A binder for this site on the ribosome hibernation-promoting factor (HPF/YfiA family) had to suit a chemically mixed surface. Along the target's strands, the acidic Asp5 and basic Arg40 lay near His38 and the nonpolar Ile37, while Val64 and Gly65 in an adjoining loop offered hydrophobic surface and exposed backbone. The problem was to cover the greasy parts while accommodating the charges and polar groups beside them.

Target sequence: MMQLDIQTNGFSITEGIRHYTTQRMQFALDRNDGQIIHARVSLADINGPRGGIDKRCQINLALVGQNNIVIEDTEADLYVAIDRASGRCERTLVRRLERLRQHSHDSATIKLADEE

Starting nanobody, numbered sequentially rather than by an antibody scheme: EVQLVESGGGLVQAGGSLRLSCAASGSISAIDGMGWYRQAPGKQRVVVASIYFYGSIKYSNSVKGRFTISRDNAKNTVYLQMNSLKPEDTAVYYCWLLLFSDDKYWGQGTQVTVSS

Predicted complex (target, then binder):
């Protein structure tokens, strides 16, 4: 499993939140674990007692040899924010890796064909 | 700002050994981790080995038991001892550095070629 750090701002992390976040990040990222140096998840409670859409989940993935992926999702429910951010993180990662794989494959094929 | 200089690559027969070094210099803030990734022609970049500030060490399954990562904190240098090398280990090996700020850097790479 990749190196995962979970931080909170504006509340104390519980074991329930830590466990859920860890499981969701593992589920989202373990198939592409070989591309990830580090994942940092930052959880915040923005508005407190006024309520509304005020639970933020931000994910920063440090990837090998390319720019980080940064995802942010804010919801009324922290667990929903975690679910949606982790899902968007996975899809963004998969799309980026598929784009890079196609580019590298095409370049390698062209180079080999040009070298007799 | 931050420069990474890799050395130690080369051509080696299967079963042989190489030792890679990577020295970091420049304006280096607090280092969260250092490590190596590799890219073979037409393949994705994959993490090989990682060593983190608090002592966590991680290896890809393909190199576990054969490769050993270590560091010299006084020199901001990371090493990769590669034993029992296989043709499948042929790749460009890149050093990477991750700061606690989530900024990261990587070098220009060093070629490792393992002949059968």
């Amino acid at each position: 499993m990749m190196q995962l750090d979970i931080q909170t701002n504006g509340f104390s992390i519980t074991e329930g939140i830590r466990h859920y976040t860890t499981q969701r990040m593992q589920f989202a990222l373990d198939r592409n674990d070989g591309q990830i140096i580090h994942a940092r998840v930052s959880l915040a409670d923005i508005n407190g007692p006024r309520g509304g859409i005020d639970k933020r989940c931000q994910i920063n993935l440090a990837l090998v040899g390319q720019n980080n992926i940064v995802i942010e999702d804010t919801e009324a429910d922290l667990y929903v924010a975690i679910d949606r951010a982790s899902g968007r993180c996975e899809r963004t990662l998969v799309r980026r890796l598929e784009r890079l794989r196609q580019h590298s494959h095409d370049s390698a094929t062209i180079k080999l064909a040009d070298e007799e | 700002e931050v420069q990474l200089v890799e050395s130690g690559g080369g051509l080696v027969q299967a079963g042989g050994s190489l030792r890679l070094s990577c020295a970091a210099s420049g304006s280096i803030s607090a280092i969260d981790g250092m490590g190596w990734y590799r890219q073979a022609p037409g393949k994705q970049r994959v993490v090989v080995a990682s060593i983190y500030f608090y002592g966590s060490i991680k290896y890809s399954n393909s190199v576990k038991g054969r490769f050993t990562i270590s560091r010299d904190n006084a020199k901001n240098t990371v090493y990769l001892q590669m034993n029992s090398l296989k043709p499948e280990d042929t790749a460009v090996y890149y050093c990477w550095l991750l700061l606690f700020s989530d900024d990261k850097y990587w070098g220009q790479g060093t070629q490792v070629t393992v002949s059968s």

All structures and outcomes described here came from computation, not from experiment. Each trial was compared with the template, the best design up to that point.

The first trial, L98P/F100S in CDR3, was predicted to diminish binding greatly. The binder's Leu98 had rested against the target's Ile37 and His38, and its Phe100 had only grazed the target's Arg40. The variant had no reliable docked structure. Lost hydrophobic surface or a proline-distorted backbone could have been responsible, but the substitutions could not be judged separately.

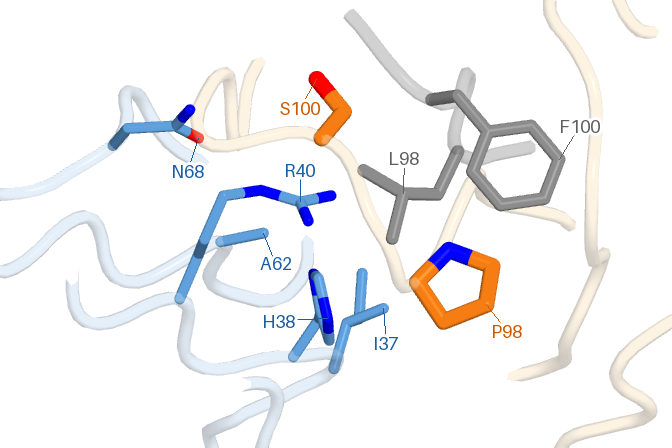
L98P/F100S overlaid on the template's pose near target Ile37, His38 and Arg40, with old side chains gray, new ones orange and target residues blue. These views use one predicted model apiece and draw its polar contacts as dashes; a bond that most other predictions lack is treated as absent in the text.

D32N/Y52H left predicted binding about the same. In CDR1, Asp32 had formed a salt bridge with the target's Arg40 while lying close to the like-charged target Asp5. Neutral Asn32 gave up both attraction and repulsion. In CDR2, His52 still lay against the target's Gln3 but lacked the tyrosine's hydrogen bond to the backbone of target Ile37. Gains and losses may have cancelled.

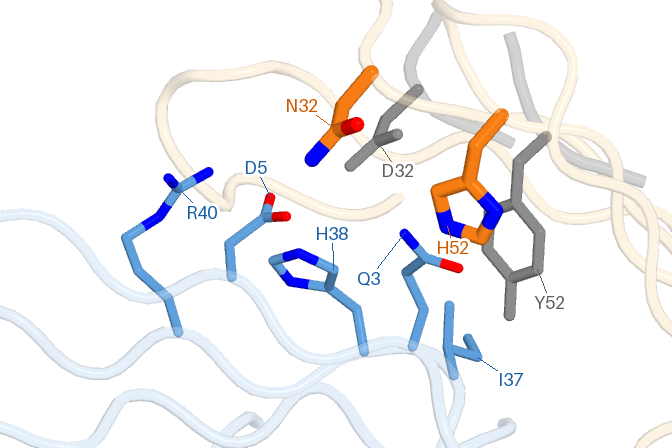
D32N/Y52H beside target Gln3, Asp5, Ile37, His38 and Arg40.

With L98W/F100L, the prediction was for greatly diminished binding, and no dependable pose emerged. Both CDR3 positions stayed hydrophobic, so greasiness alone was evidently insufficient. Tryptophan may have been too large for the place leucine had occupied against the target's Ile37 and His38, although the change at 100 could also have contributed.

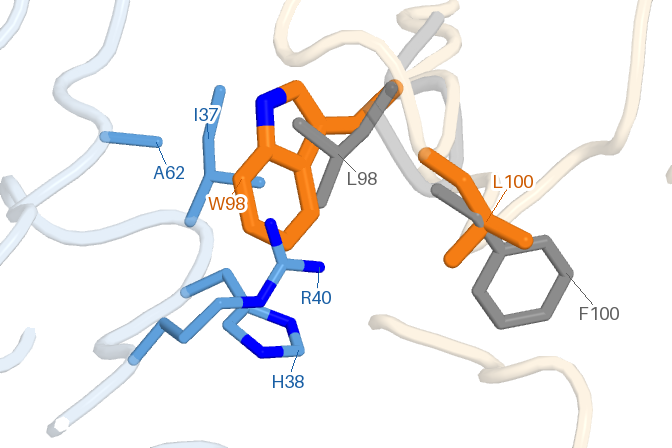
L98W/F100L near target Ile37, His38, Arg40 and Ala62.

D32P was predicted to diminish binding sharply. The model could not place this variant with confidence. Since the binder had tolerated losing the salt bridge to target Arg40 in the asparagine variant, proline's restricted backbone and missing amide hydrogen were likelier causes, perhaps by reshaping CDR1.

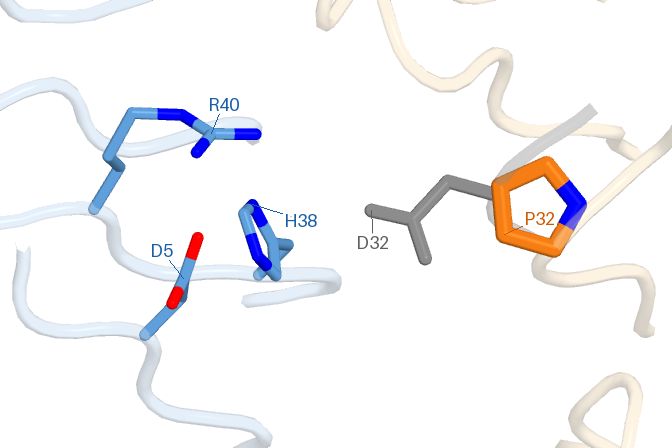
D32P beside target Asp5, His38 and Arg40.

For K104G in CDR3, modelled binding was greatly diminished. The binder's Lys104 had lain along the target's Ala62 and Leu63, hydrogen bonding to its Asn68 and the backbone of its Gln66. Glycine removed the side chain and added backbone freedom, and no trustworthy complex remained to show which mattered.

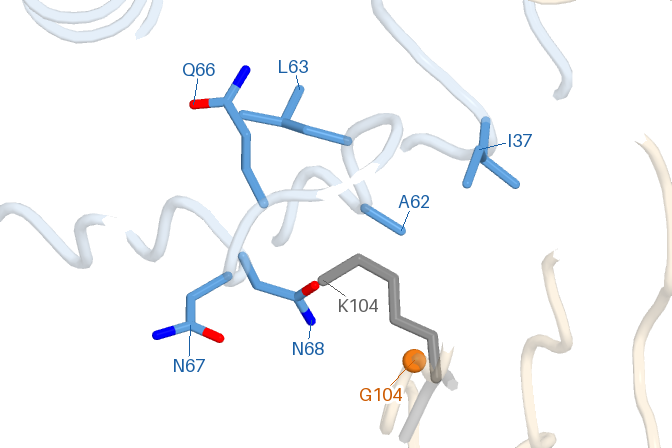
K104G near target Ala62, Leu63, Gln66 and Asn68.

W96Y was predicted to diminish binding severely. Trp96, at the base of the binder's CDR3, had packed against the target's Ile37, whereas the tyrosine variant found no convincing pose. A smaller ring with a polar hydroxyl may have covered that branched hydrocarbon poorly.

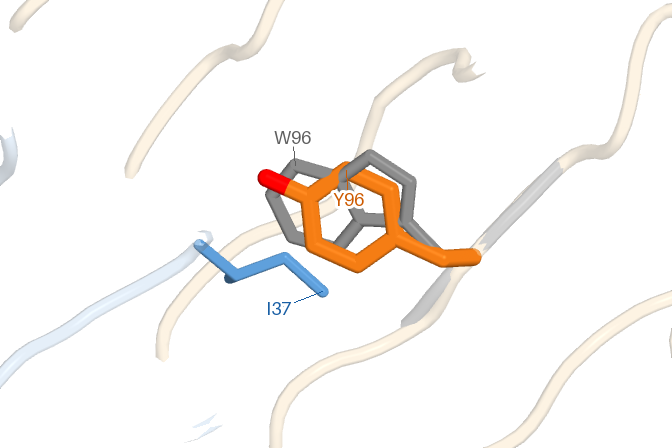
W96Y overlaid on the template's pose beside target Ile37.

A large predicted drop in binding also followed W96L, again with no reliable placement. Leucine kept the hydrophobic character but not the broad, flat face. Together with the tyrosine result, this suggested that the size and shape of the indole mattered, either for covering target Ile37 or for supporting CDR3.

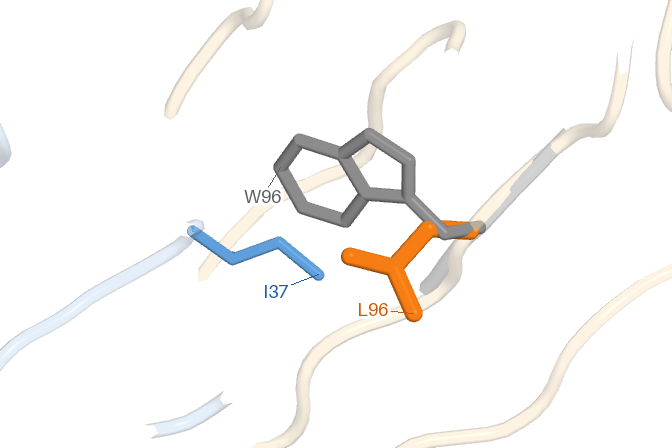
W96L overlaid on the template's pose beside target Ile37.

K104H was expected to diminish binding greatly. The binding geometry became uncertain here too. Histidine can form hydrogen bonds, but its short, mostly neutral side chain may have been unable to follow lysine's path past the target's Ala62 and Leu63 toward Gln66 and Asn68.

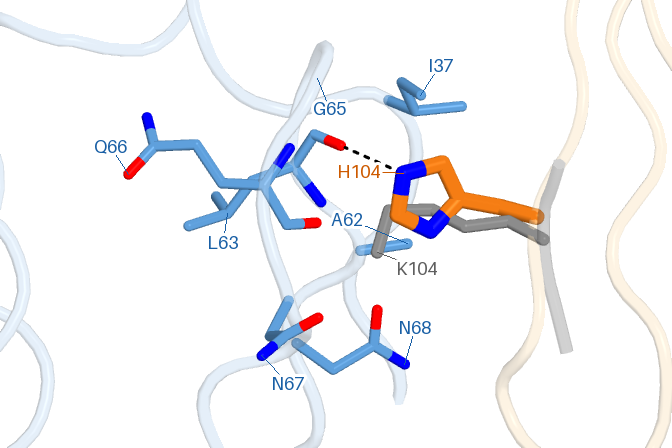
K104H near target Ala62, Leu63, Gln66 and Asn68.

Predicted binding was essentially unchanged by D102E in CDR3. Like aspartate, glutamate packed against the target's Arg40 and Asn60, formed a salt bridge with Arg40 and used its backbone to hydrogen bond to target Asn68. The longer side chain added a hydrogen bond to Asn60, possibly offset by its greater flexibility. The starting design remained the template.

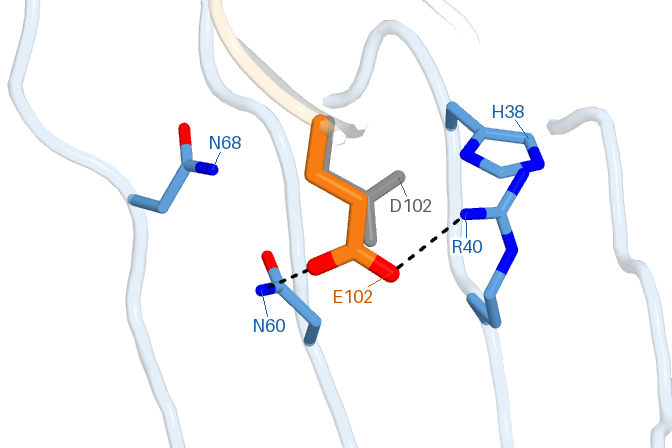
D102E among target His38, Arg40, Asn60 and Asn68.

K104P was predicted to boost binding. Proline surrendered lysine's packing and hydrogen bonds and only brushed the target's Gln66 and Asn68. Elsewhere, the binder's Leu98 gained contact with target Ala62, and its Lys58 with target Met2. Proline may have held CDR3 in a favorable shape, which neither glycine nor histidine could enforce, making the lysine's contacts dispensable. This variant became the template.

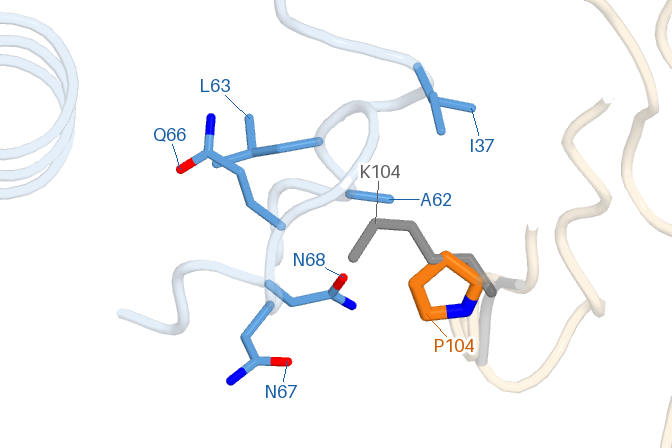
K104P near target Ala62, Leu63, Gln66 and Asn68.

On that template, Y52W probably diminished predicted binding, though the result was uncertain. Tryptophan kept the contact with target Gln3 and traded the hydrogen bond to the Ile37 backbone for packing against target Ile37 and His38. Meanwhile, the binder's Leu98 lost contact with Ile37, and its framework Gln44 let go of target Arg101 and the backbone of target Leu97. The larger ring may have shifted the binder slightly, and it was not carried into the next trial.

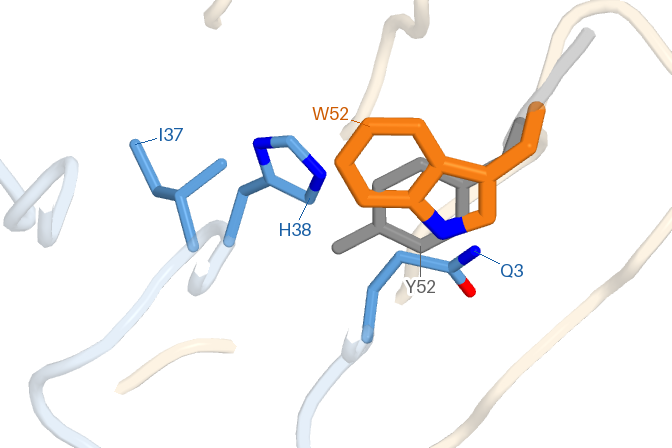
Y52W against target Gln3, Ile37 and His38.

D32N/S101T brought a predicted boost in binding and became the new template. Asn32 retained the hydrogen bond that Asp32 was by then making to the target's His38, while shedding the salt bridge to Arg40 and the repulsion from Asp5. Neither serine nor threonine at CDR3 position 101 touched the target steadily, but the binder's framework Trp106 gained packing against target Val64. A neutral amide may have suited the mixed charges, or threonine may have steadied the loop. Neither substitution was tested alone.

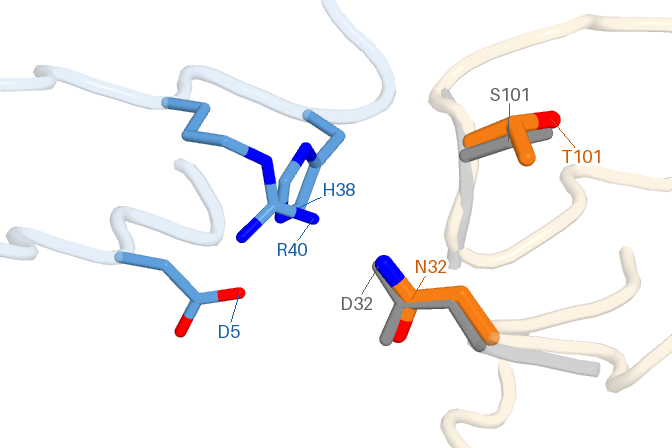
D32N/S101T with target Asp5, His38 and Arg40.

F100Y was predicted to diminish binding. Whereas Phe100 had scarcely touched the target's Arg40, Tyr100 hydrogen bonded to it through the binder's backbone, and framework Arg45 gained a hydrogen bond to the backbone of target Gly65. These added contacts did not explain the decline.

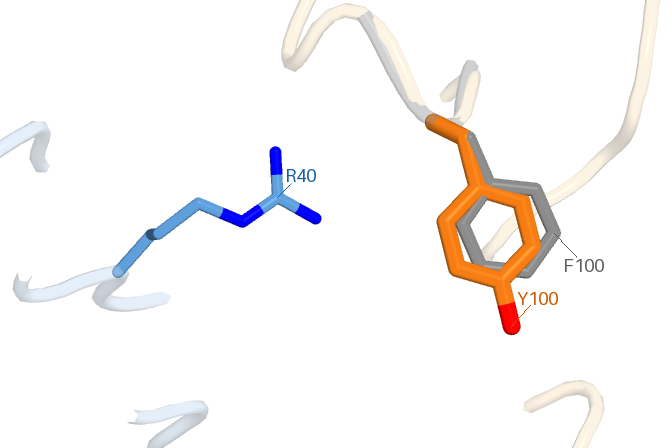
F100Y beside target Arg40.

L98F greatly diminished computed binding. Phenylalanine kept leucine's contacts with the target's Ile37 and His38 and also reached Ala62, while the binder's Lys58 picked up target Met1. However, the binder's Pro104 lost its packing on target Asn68, and its Trp106 lost target Val64. The rigid ring may have wedged the neighboring segment away, consistent with the earlier result for the pair containing Trp98.

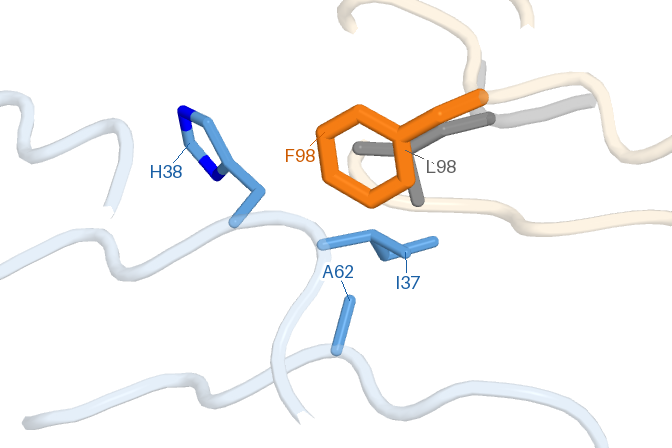
L98F against target Ile37, His38 and Ala62.

Y52W, now made with Asn32 and Thr101 present, was predicted to boost binding. The indole again replaced tyrosine's hydrogen bond with packing across the target's Gln3, Ile37 and His38, and the binder's Gln44 again lost target Arg101. This time, however, no contact of Leu98 was lost, the binder's Val47 and Lys58 gained packing on target Met1, and its Arg45 hydrogen bonded to the target's Gly65 backbone. The intervening substitutions may have let the larger ring settle better, so a doubtful substitution can deserve another trial once the template changes. This variant became the template.

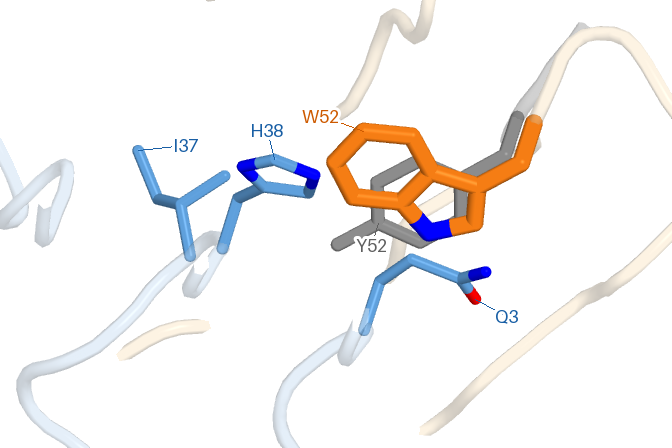
Y52W against target Gln3, Ile37 and His38.

The prediction for N32D/S56P was a steep decline in binding. Asn32 had been only lightly touching the target, and aspartate restored both the salt bridge to target Arg40 and the repulsion from Asp5. In CDR2, proline removed Ser56's hydrogen bond to target Gln3. The binder's Lys58 switched from packing on Gln3 to hydrogen bonding with it and the backbone of target Met2. The returning charge, the altered CDR2 or both could have been responsible.

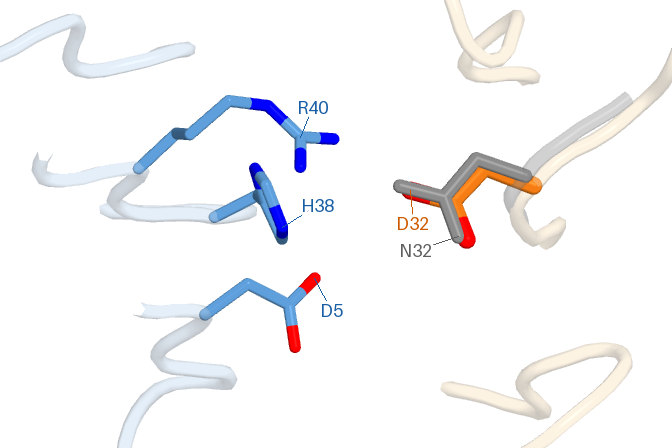
The N32D substitution beside target Asp5, His38 and Arg40.

Y59R in CDR2 made no appreciable difference to predicted binding, and the template stayed. Tyrosine had only skimmed the target's Met1, and arginine made no lasting contact. Although the binder's Lys58 lost its packing on target Met2, position 59 appeared peripheral.

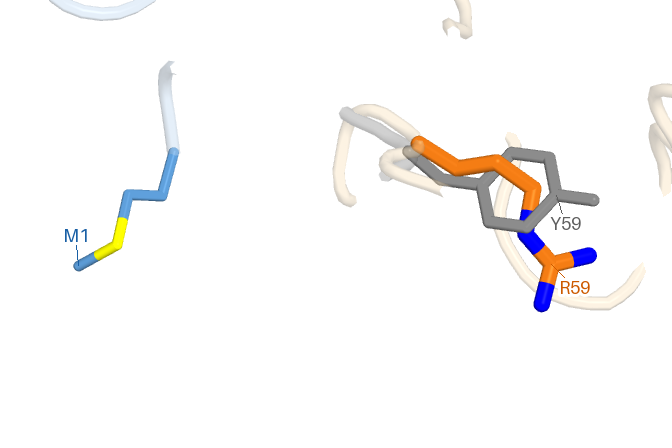
Y59R near target Met1.

S56L was predicted to diminish binding. Leucine could not replace serine's hydrogen bond to the target's Gln3 and hardly touched that residue. The binder's Lys58 gained hydrogen bonds to Gln3 and the target's Met2 backbone but stopped packing on Met1 and Met2, and its Val47 also lost Met1. As the proline variant had hinted, a small polar side chain at 56 seemed to help keep this edge seated.

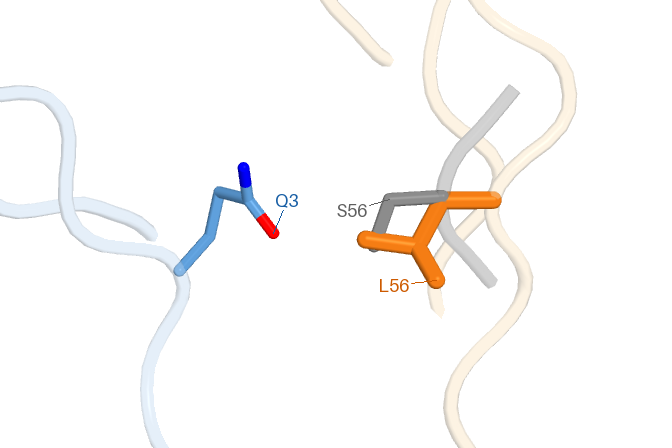
S56L beside target Gln3.

The best design overall carried D32N/Y52W/S101T/K104P. It had a confidently modelled interface and was predicted to bind far better than the starting nanobody.

Final sequence: EVQLVESGGGLVQAGGSLRLSCAASGSISAINGMGWYRQAPGKQRVVVASIWFYGSIKYSNSVKGRFTISRDNAKNTVYLQMNSLKPEDTAVYYCWLLLFTDDPYWGQGTQVTVSS

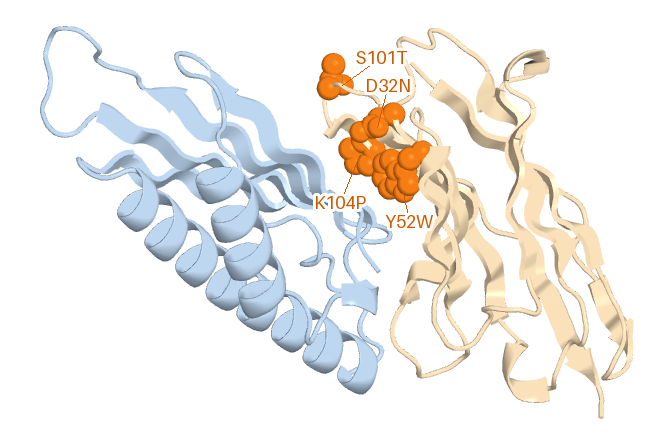
The final complex, with the target pale blue, the binder pale orange and side chains that differ from the start as orange spheres.

For this target, the predictions favored a closely fitted hydrophobic center, with the binder's Trp96 on target Ile37, Leu98 against target His38 and, once Asn32 and Thr101 were present, Trp52 across target Gln3, Ile37 and His38. The framework residues Tyr37, Arg45, Val47 and Trp106, never varied, covered the target's Val64 and Gly65 region, while the binder's Lys58 lay along the target's N-terminus. Around that center, the predictions favored a small hydrogen-bonding serine at 56 facing target Gln3, an acid of either length at 102 facing target Arg40, phenylalanine at 100 and proline at 104. Neutral asparagine at 32, near target Asp5, was favored in combination with Thr101.

The predictions argued against smaller side chains at binder position 96, aromatic bulk at 98, proline at 32, leucine at 56, tyrosine at 100, and glycine or histidine at 104. An extra contact often brought no predicted gain, so each substitution was best judged by how the whole interface responded.